The surface this antibody Fv covers is an acid-rich helical stretch of a TfoX N-terminal domain-containing protein from Alphaproteobacteria, together with nearby loops and strands that bear basic residues.

Target sequence: MSLSPDYQEFLAELFEPMGGVRFRKMFGGAGVFRQGLNFAVVADDTLYFKADETTFRDFDDEDCGPFVYSTDPYKAMTGYRLAPERLYDAPDDFTTWARKAFAVAMRADLKKPPAKRKFTG

Starting design: VH: QVQLVQSGAEVKKPGASVKVSCKASGYTFNFKSIHWVRQAPGQGLEWMGYIMLSTGIAKYNEKFKGKATMTSDTSASTAYMELSSLRSDDTAVYYCARYNPWNIGAFAYWGQGTTVTVSS VL: DIVMTQSPSTLSASVGDRVTITCKASQSIFDLLAWYQQKPGKAPKLLISDADILESGVPSRFSGSGSGTEFTLTISSLQPDDFATYFCQQYEPAEYTFGQGTKLEIK

Here is the predicted structure of the unmutated complex.
Amino acid sequence: MSLSPDYQEFLAELFEPMGGVRFRKMFGGAGVFRQGLNFAVVADDTLYFKADETTFRDFDDEDCGPFVYSTDPYKAMTGYRLAPERLYDAPDDFTTWARKAFAVAMRADLKKPPAKRKFTG
Amino acid sequence: QVQLVQSGAEVKKPGASVKVSCKASGYTFNFKSIHWVRQAPGQGLEWMGYIMLSTGIAKYNEKFKGKATMTSDTSASTAYMELSSLRSDDTAVYYCARYNPWNIGAFAYWGQGTTVTVSS
Amino acid sequence: DIVMTQSPSTLSASVGDRVTITCKASQSIFDLLAWYQQKPGKAPKLLISDADILESGVPSRFSGSGSGTEFTLTISSLQPDDFATYFCQQYEPAEYTFGQGTKLEIK
């Protein structure tokens, strides 16, 4: 498994101020969800936030690249970016970044046809 | 099996303070935050706040800021809540509680409660 | 602050009855709602999380439903052990709030 109990406990503390955060086991790791929307993933005890064109620069400025899960053949989840390590010591900043990742997930869900959206209010 | 064991009942006069403890134990102790919930006699439940044992950072429900102070002793796996300037309407049962990390916010584990009685 | 309003405040019922308790939120909390049972002198016991997920060890006669602002707890066939007070709780924001409680009494 790619999410150890100790790392999950650590992340749970950091995510708690956001409210309503859930971990779900997924093949190759865990998904991090809020209100049924995936906004982060964990693989090999490493956190990646969902990102889009509105947030890519924030990650680029921290040298935080996409989640690469295969190098032969090369496969990456370009919509997910490495969480900056400094956030683990900055709970308020961690919450700010987590909320931006959730906003990305919300924007992606709103682009779907109404019948396929996870949340309508 | 995770257990939360609280300190015993307290009887206090108005103006005094009281410190309630909550010791976490279990063969796998992975929980890091402890929440406090109060219940006045015959009333419902009110969330008071939590303390993160790993950092010592507390967050308070605004209603209880200045009344409650939450602290911890991480090496003893113990959370504390001190109530200051006690009044008769502080009479209540005070619970500590903890969620399962897989289900943040839903309190699966509760202490037995500490009854604090404030009477003149 | 999200206000949680339960109804009814008191419910009288007999063993074997189907009972339903309602919880309304002042704004959408999606499915982020828990139900608790509390017996006199005891701590609350978590029954249901995320509106409809039964906690391990809770009898299957308990069920939950709802999303958004309106939620129900149902006991399909009331047993003697079920006479207690029931609370809902929201956890959408980090400042958790509880309903005022519903006391379920034997008729």

The structures here are models, and every verdict on binding comes from calculation, not experiment. Numbering is sequential along each chain. Antibody residues are marked heavy or light, and all others belong to the target.

At the start, the heavy chain meets the helix around E9, E13 and E16, and its CDR-H3 loop reaches the strand from R22 to K25. The light chain lies over P17, G20, R22, R34, Q35 and F119. Each round makes one mutation in the running best, initially the starting design.

Round 1: What does heavy S33D do, in place of a CDR-H1 serine that only grazes E13 and E16?

Prediction: The modelled interaction gets much weaker, so the serine stays. The mutant cannot be placed reliably on the target, leaving no new contacts to read. Repulsion is the likely cause, since aspartate would bring a negative charge up to these glutamates.

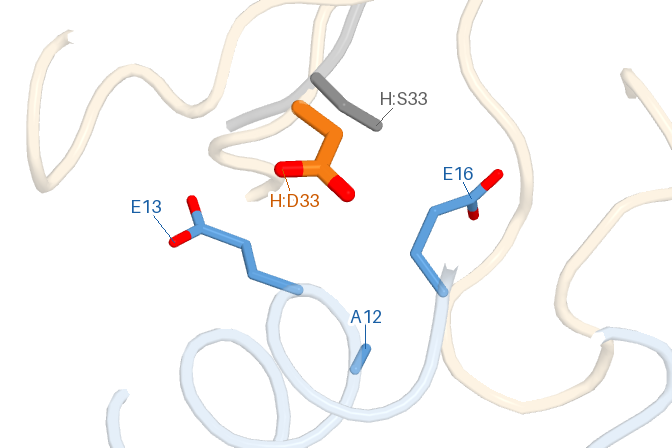
Heavy S33D, with the old side chain in gray, the new one in orange, and target A12, E13 and E16 in blue. Here and below, any dashes link polar atoms that lie close in one sampled model; the text goes by what most predictions agree on, which may be fewer bonds.

Round 2: Heavy L53 in CDR-H2 makes only faint contact with E13, so how does heavy L53T fare?

Prediction: A predicted gain makes this the running best. Heavy T53 forms a backbone hydrogen bond to E13, while heavy W102 picks up A30 and heavy P101 loses its packing with Q8. The smaller side chain may let the main chain settle closer to the glutamate.

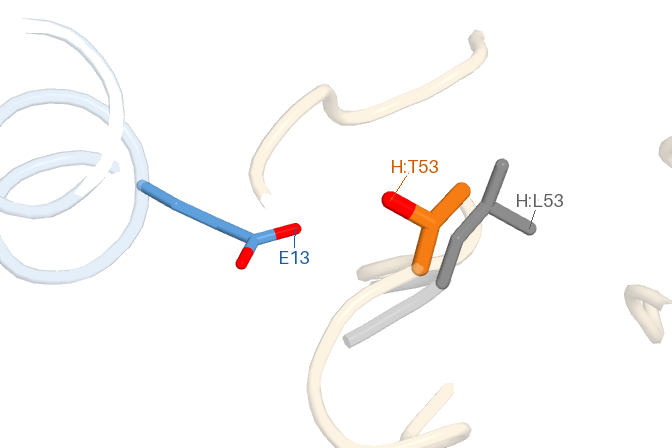
Heavy L53T beside target E13.

Round 3: What follows from light L32A, which shortens a CDR-L1 leucine resting against G20?

Prediction: The modelled interaction gets stronger, and the mutation is kept. The alanine merely brushes R22, but light D31 gains a salt bridge to that arginine and light E92 a main-chain hydrogen bond with G20. Hydrogen bonds from heavy I104 to V21 and R22, and from light Y91 to R22, disappear. Removing bulk seems to let the neighbors rearrange favorably.

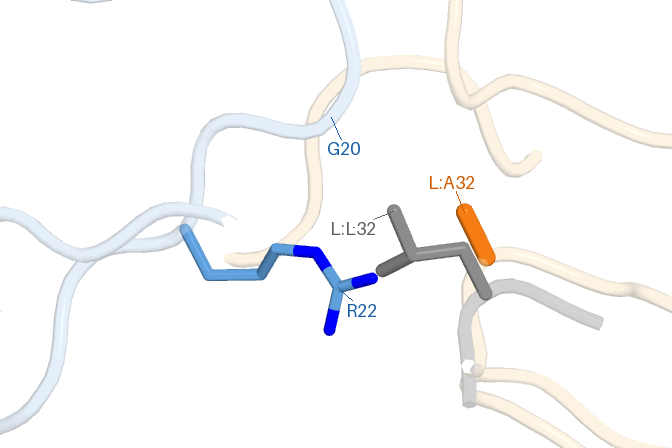
Light L32A with target G20 and R22.

Round 4: In CDR-H3, heavy W102 lies against Q8, F23, R24 and K25, hydrogen-bonding to Q8 and, backbone to backbone, to F23. What is the effect of heavy W102L?

Prediction: The predicted loss is large, and tryptophan remains. No trustworthy model of the complex emerges. Leucine is hydrophobic too, but probably lacks the broad, flat surface needed to span helix and strand.

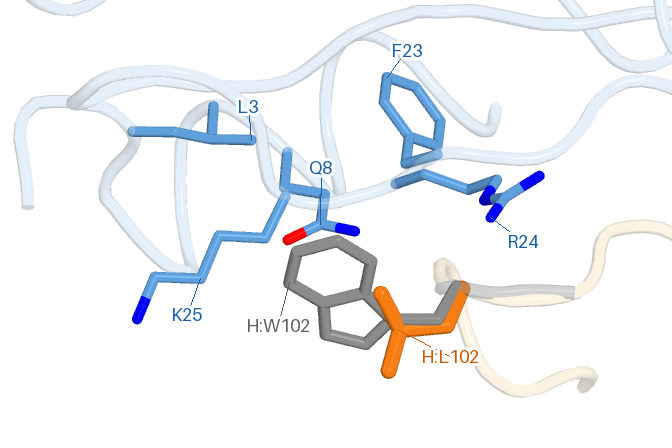
Heavy W102L among target L3, Q8, F23, R24 and K25.

Round 5: What about heavy T55F, at a CDR-H2 threonine that just reaches P91?

Prediction: This brings a predicted gain and joins the running best. The ring packs against F10, L14, D89 and P91, while heavy N30 now meets E9 and light D50 leans on R22. Phenylalanine likely covers a mostly nonpolar patch for which threonine is too small.

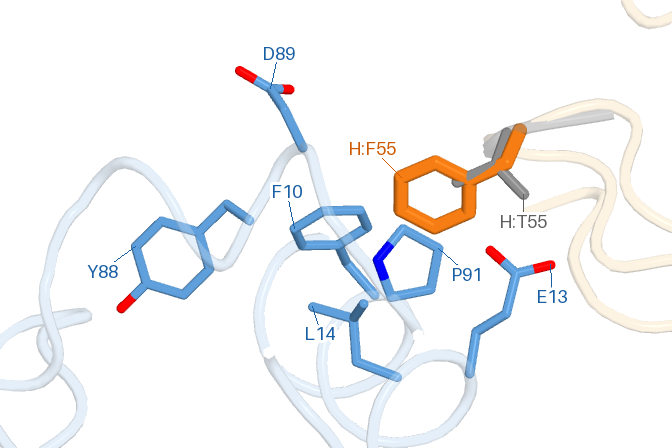
Heavy T55F with target F10, E13, L14, Y88, D89 and P91.

Round 6: How does heavy W102I compare, when the tryptophan now touches L3, Q8, F23, R24, K25 and A30?

Prediction: The modelled interaction weakens, and the running best is unchanged. Isoleucine only skims Q8, V21, R22 and F23, without the hydrogen bonds, and new packing of light Y96 on E16 does not compensate. As with leucine, a branched aliphatic side chain appears too small for this site.

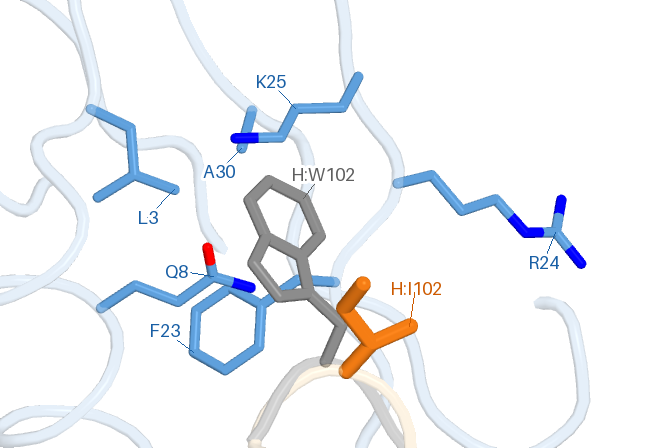
Heavy W102I among target L3, Q8, F23, R24, K25 and A30.

Round 7: Heavy I104 in CDR-H3 sits against A12, E16 and V21. What happens with heavy I104P?

Prediction: Predicted binding is about the same, so isoleucine stays. Proline packs only against A12. Its ring restricts the backbone, which may offset the lost contacts by steadying the loop.

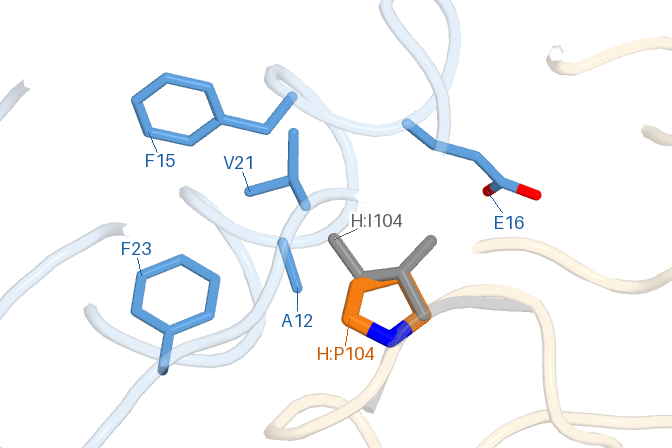
Heavy I104P with target A12, F15, E16, V21 and F23.

Round 8: Where does heavy K32H lead, given that this CDR-H1 lysine lies along E9 and F10?

Prediction: The modelled interaction holds level, and the mutation is not carried forward. Histidine packs against E9 and hydrogen-bonds to it. Heavy F31 gains contact with D6, E9 and F10, while heavy N30 leaves E9. This looks like an even trade, suggesting that lysine's charge is not essential here.

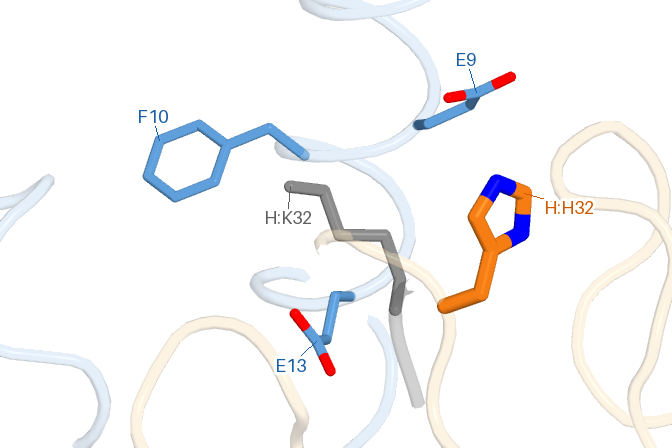
Heavy K32H near target E9, F10 and E13.

Round 9: What does heavy I104G do, removing the side chain that meets A12, E16 and V21?

Prediction: It causes a large predicted loss and is set aside. Glycine has only a glancing contact with R22. Heavy Y99 loses its hydrogen bond to E16, and heavy N30 and heavy S54 come away from E9 and F10, respectively, although heavy K32 gains a salt bridge to E9 and light F30 reaches G36. Since proline is tolerated, the position probably needs some bulk or backbone restraint, and glycine offers neither.

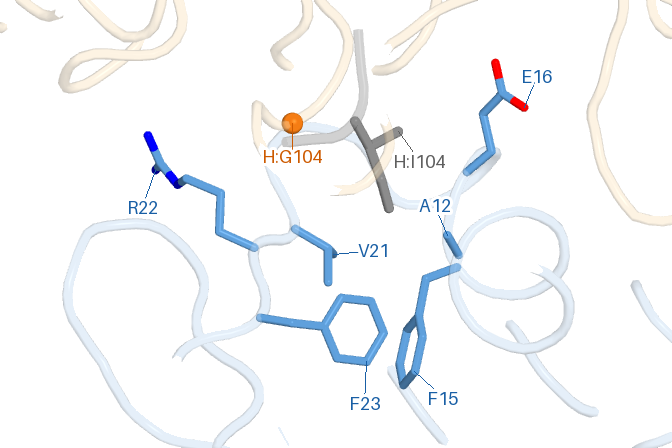
Heavy I104G with target A12, F15, E16, V21, R22 and F23.

Round 10: Light F30 in CDR-L1 rests on Q35 and F119. How does light F30D fare?

Prediction: The modelled interaction gets weaker, so phenylalanine is retained. Aspartate scarcely reaches Q35, and light A94 loses P17. Heavy F55 adds packing on E13 and heavy Y99 a hydrogen bond to the A12 backbone, but these apparently cannot replace an aromatic ring against F119.

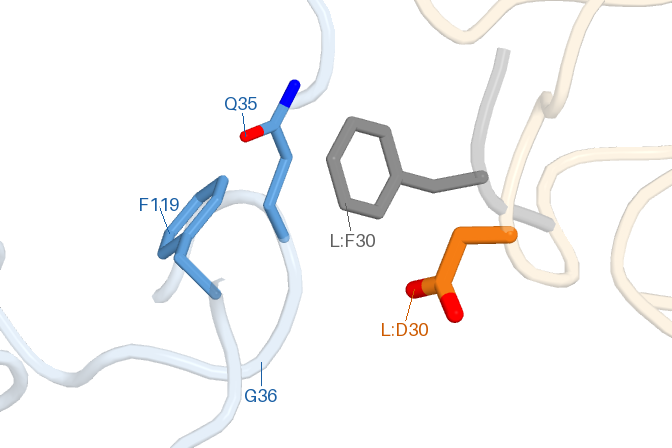
Light F30D beside target Q35, G36 and F119.

Round 11: What comes of light P93S, at a CDR-L3 proline in marginal contact with G19?

Prediction: The result is a predicted gain, and serine enters the running best. It hardly touches G19 either, while light Y96 gains packing on E16 and light D50 loses packing on R22. The local contacts do not explain the gain, though a freer backbone may let the loop adjust.

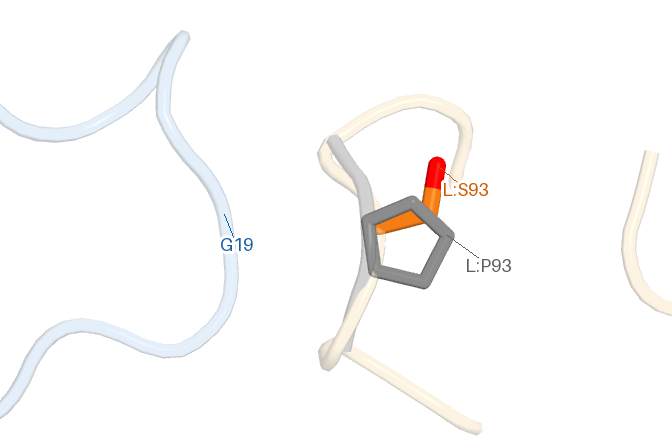
Light P93S next to target G19.

Round 12: With light F30 now against Q35, F119 and G121, what does light F30Y do?

Prediction: There is no clear predicted change, and phenylalanine stays. Tyrosine keeps the packing on Q35 and F119 and adds a hydrogen bond to Q35, but no longer covers G121. Set beside the aspartate result, this suggests that the ring is what matters.

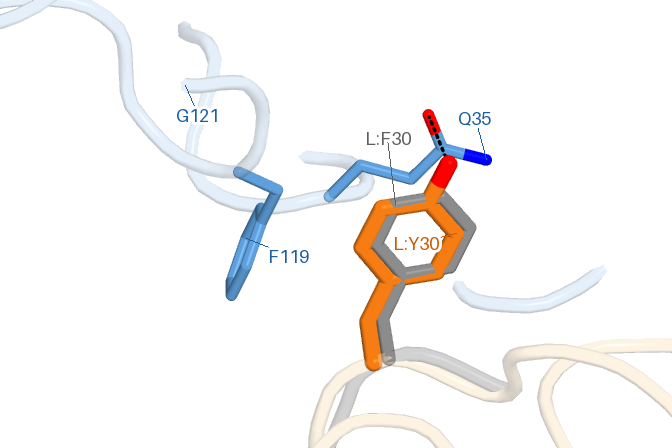
Light F30Y with target Q35, F119 and G121.

Round 13: How does heavy P101V play out, where the CDR-H3 proline leans on Q8 and E9?

Prediction: The modelled interaction is much as before, leaving the running best in place. Valine touches the same residues, and light D31 gains a backbone hydrogen bond to R22. Either compact nonpolar residue seems to fit.

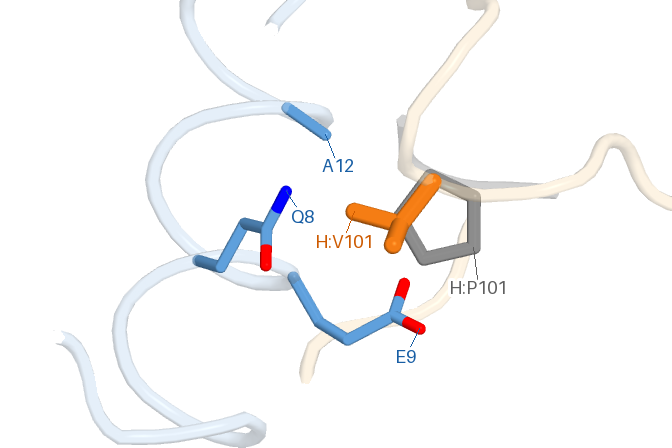
Heavy P101V near target Q8, E9 and A12.

Round 14: Heavy I104 still contacts A12, E16 and V21. What does heavy I104P do now that light P93S is present?

Prediction: Predicted binding again comes out even, and isoleucine is kept. Proline only grazes A12 and V21, heavy P101 loses Q8, and light D31 gains a backbone hydrogen bond to R22. Tolerance of so little packing hints that loop shape counts for more here than direct contact.

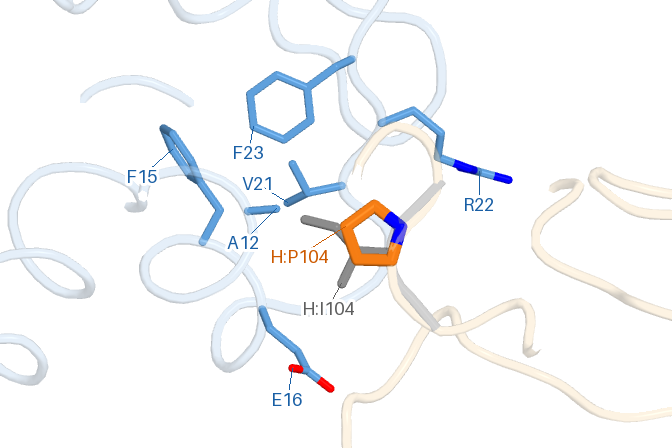
Heavy I104P among target A12, F15, E16, V21, R22 and F23.

Round 15: What is the effect of heavy M52N, replacing a CDR-H2 methionine that lies against E13 and P91?

Prediction: The modelled interaction hardly shifts, and the mutation is not adopted. Asparagine makes slight contact with E13, and heavy I104 gains F15. Heavy S54 loses its backbone hydrogen bond to E13, heavy P101 its packing on Q8, and light Y96 its packing on E16. The contacts do not explain why these losses cost so little.

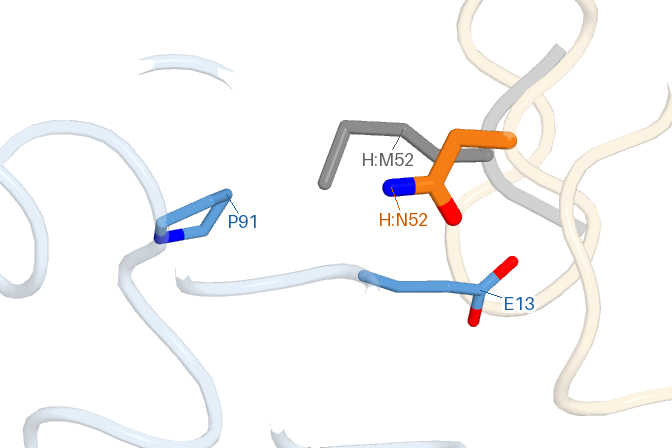
Heavy M52N with target E13 and P91.

The best design overall carries heavy L53T + heavy T55F + light L32A + light P93S. Its modelled interaction is much stronger than that of the start, and its interface is predicted with confidence.

Final design: VH: QVQLVQSGAEVKKPGASVKVSCKASGYTFNFKSIHWVRQAPGQGLEWMGYIMTSFGIAKYNEKFKGKATMTSDTSASTAYMELSSLRSDDTAVYYCARYNPWNIGAFAYWGQGTTVTVSS VL: DIVMTQSPSTLSASVGDRVTITCKASQSIFDALAWYQQKPGKAPKLLISDADILESGVPSRFSGSGSGTEFTLTISSLQPDDFATYFCQQYESAEYTFGQGTKLEIK

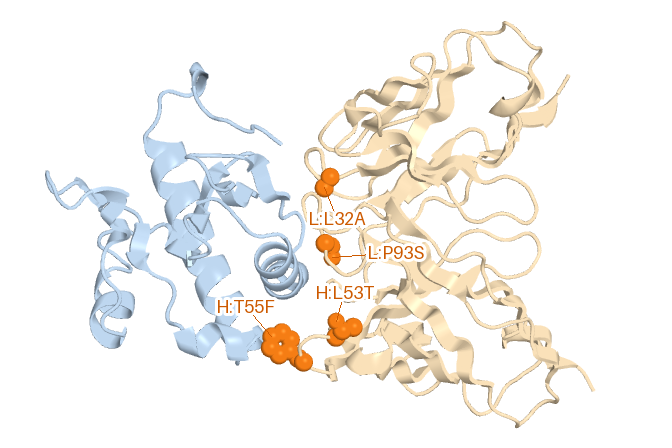
The whole final complex, with the target in pale blue, the binder in pale orange, and side chains that differ from the start as orange spheres.

Along the acidic helix, the predictions favor hydrogen-bond donors and complementary charge. Heavy R98 pairs with E9; heavy S33, heavy S54 and the backbone of heavy T53 bond to E13; and heavy H35, heavy Y99 and light Y96 bond to E16. Acids suit the basic side, where light D31 and light D50 pair with R22, and light E92 with R34.

The models also favor aromatic rings: tryptophan at heavy 102 between helix and strand, phenylalanine at heavy 55 over F10, L14 and P91, and phenylalanine or tyrosine at light 30 against F119. Alanine at light 32 and serine at light 93 are preferred, probably for what they allow their neighbors to do. Heavy 104 accepts isoleucine or proline, and heavy 32, 52 and 101 each tolerate the alternative tried. The predictions argue against aspartate at heavy 33 or light 30, leucine or isoleucine at heavy 102, and glycine at heavy 104.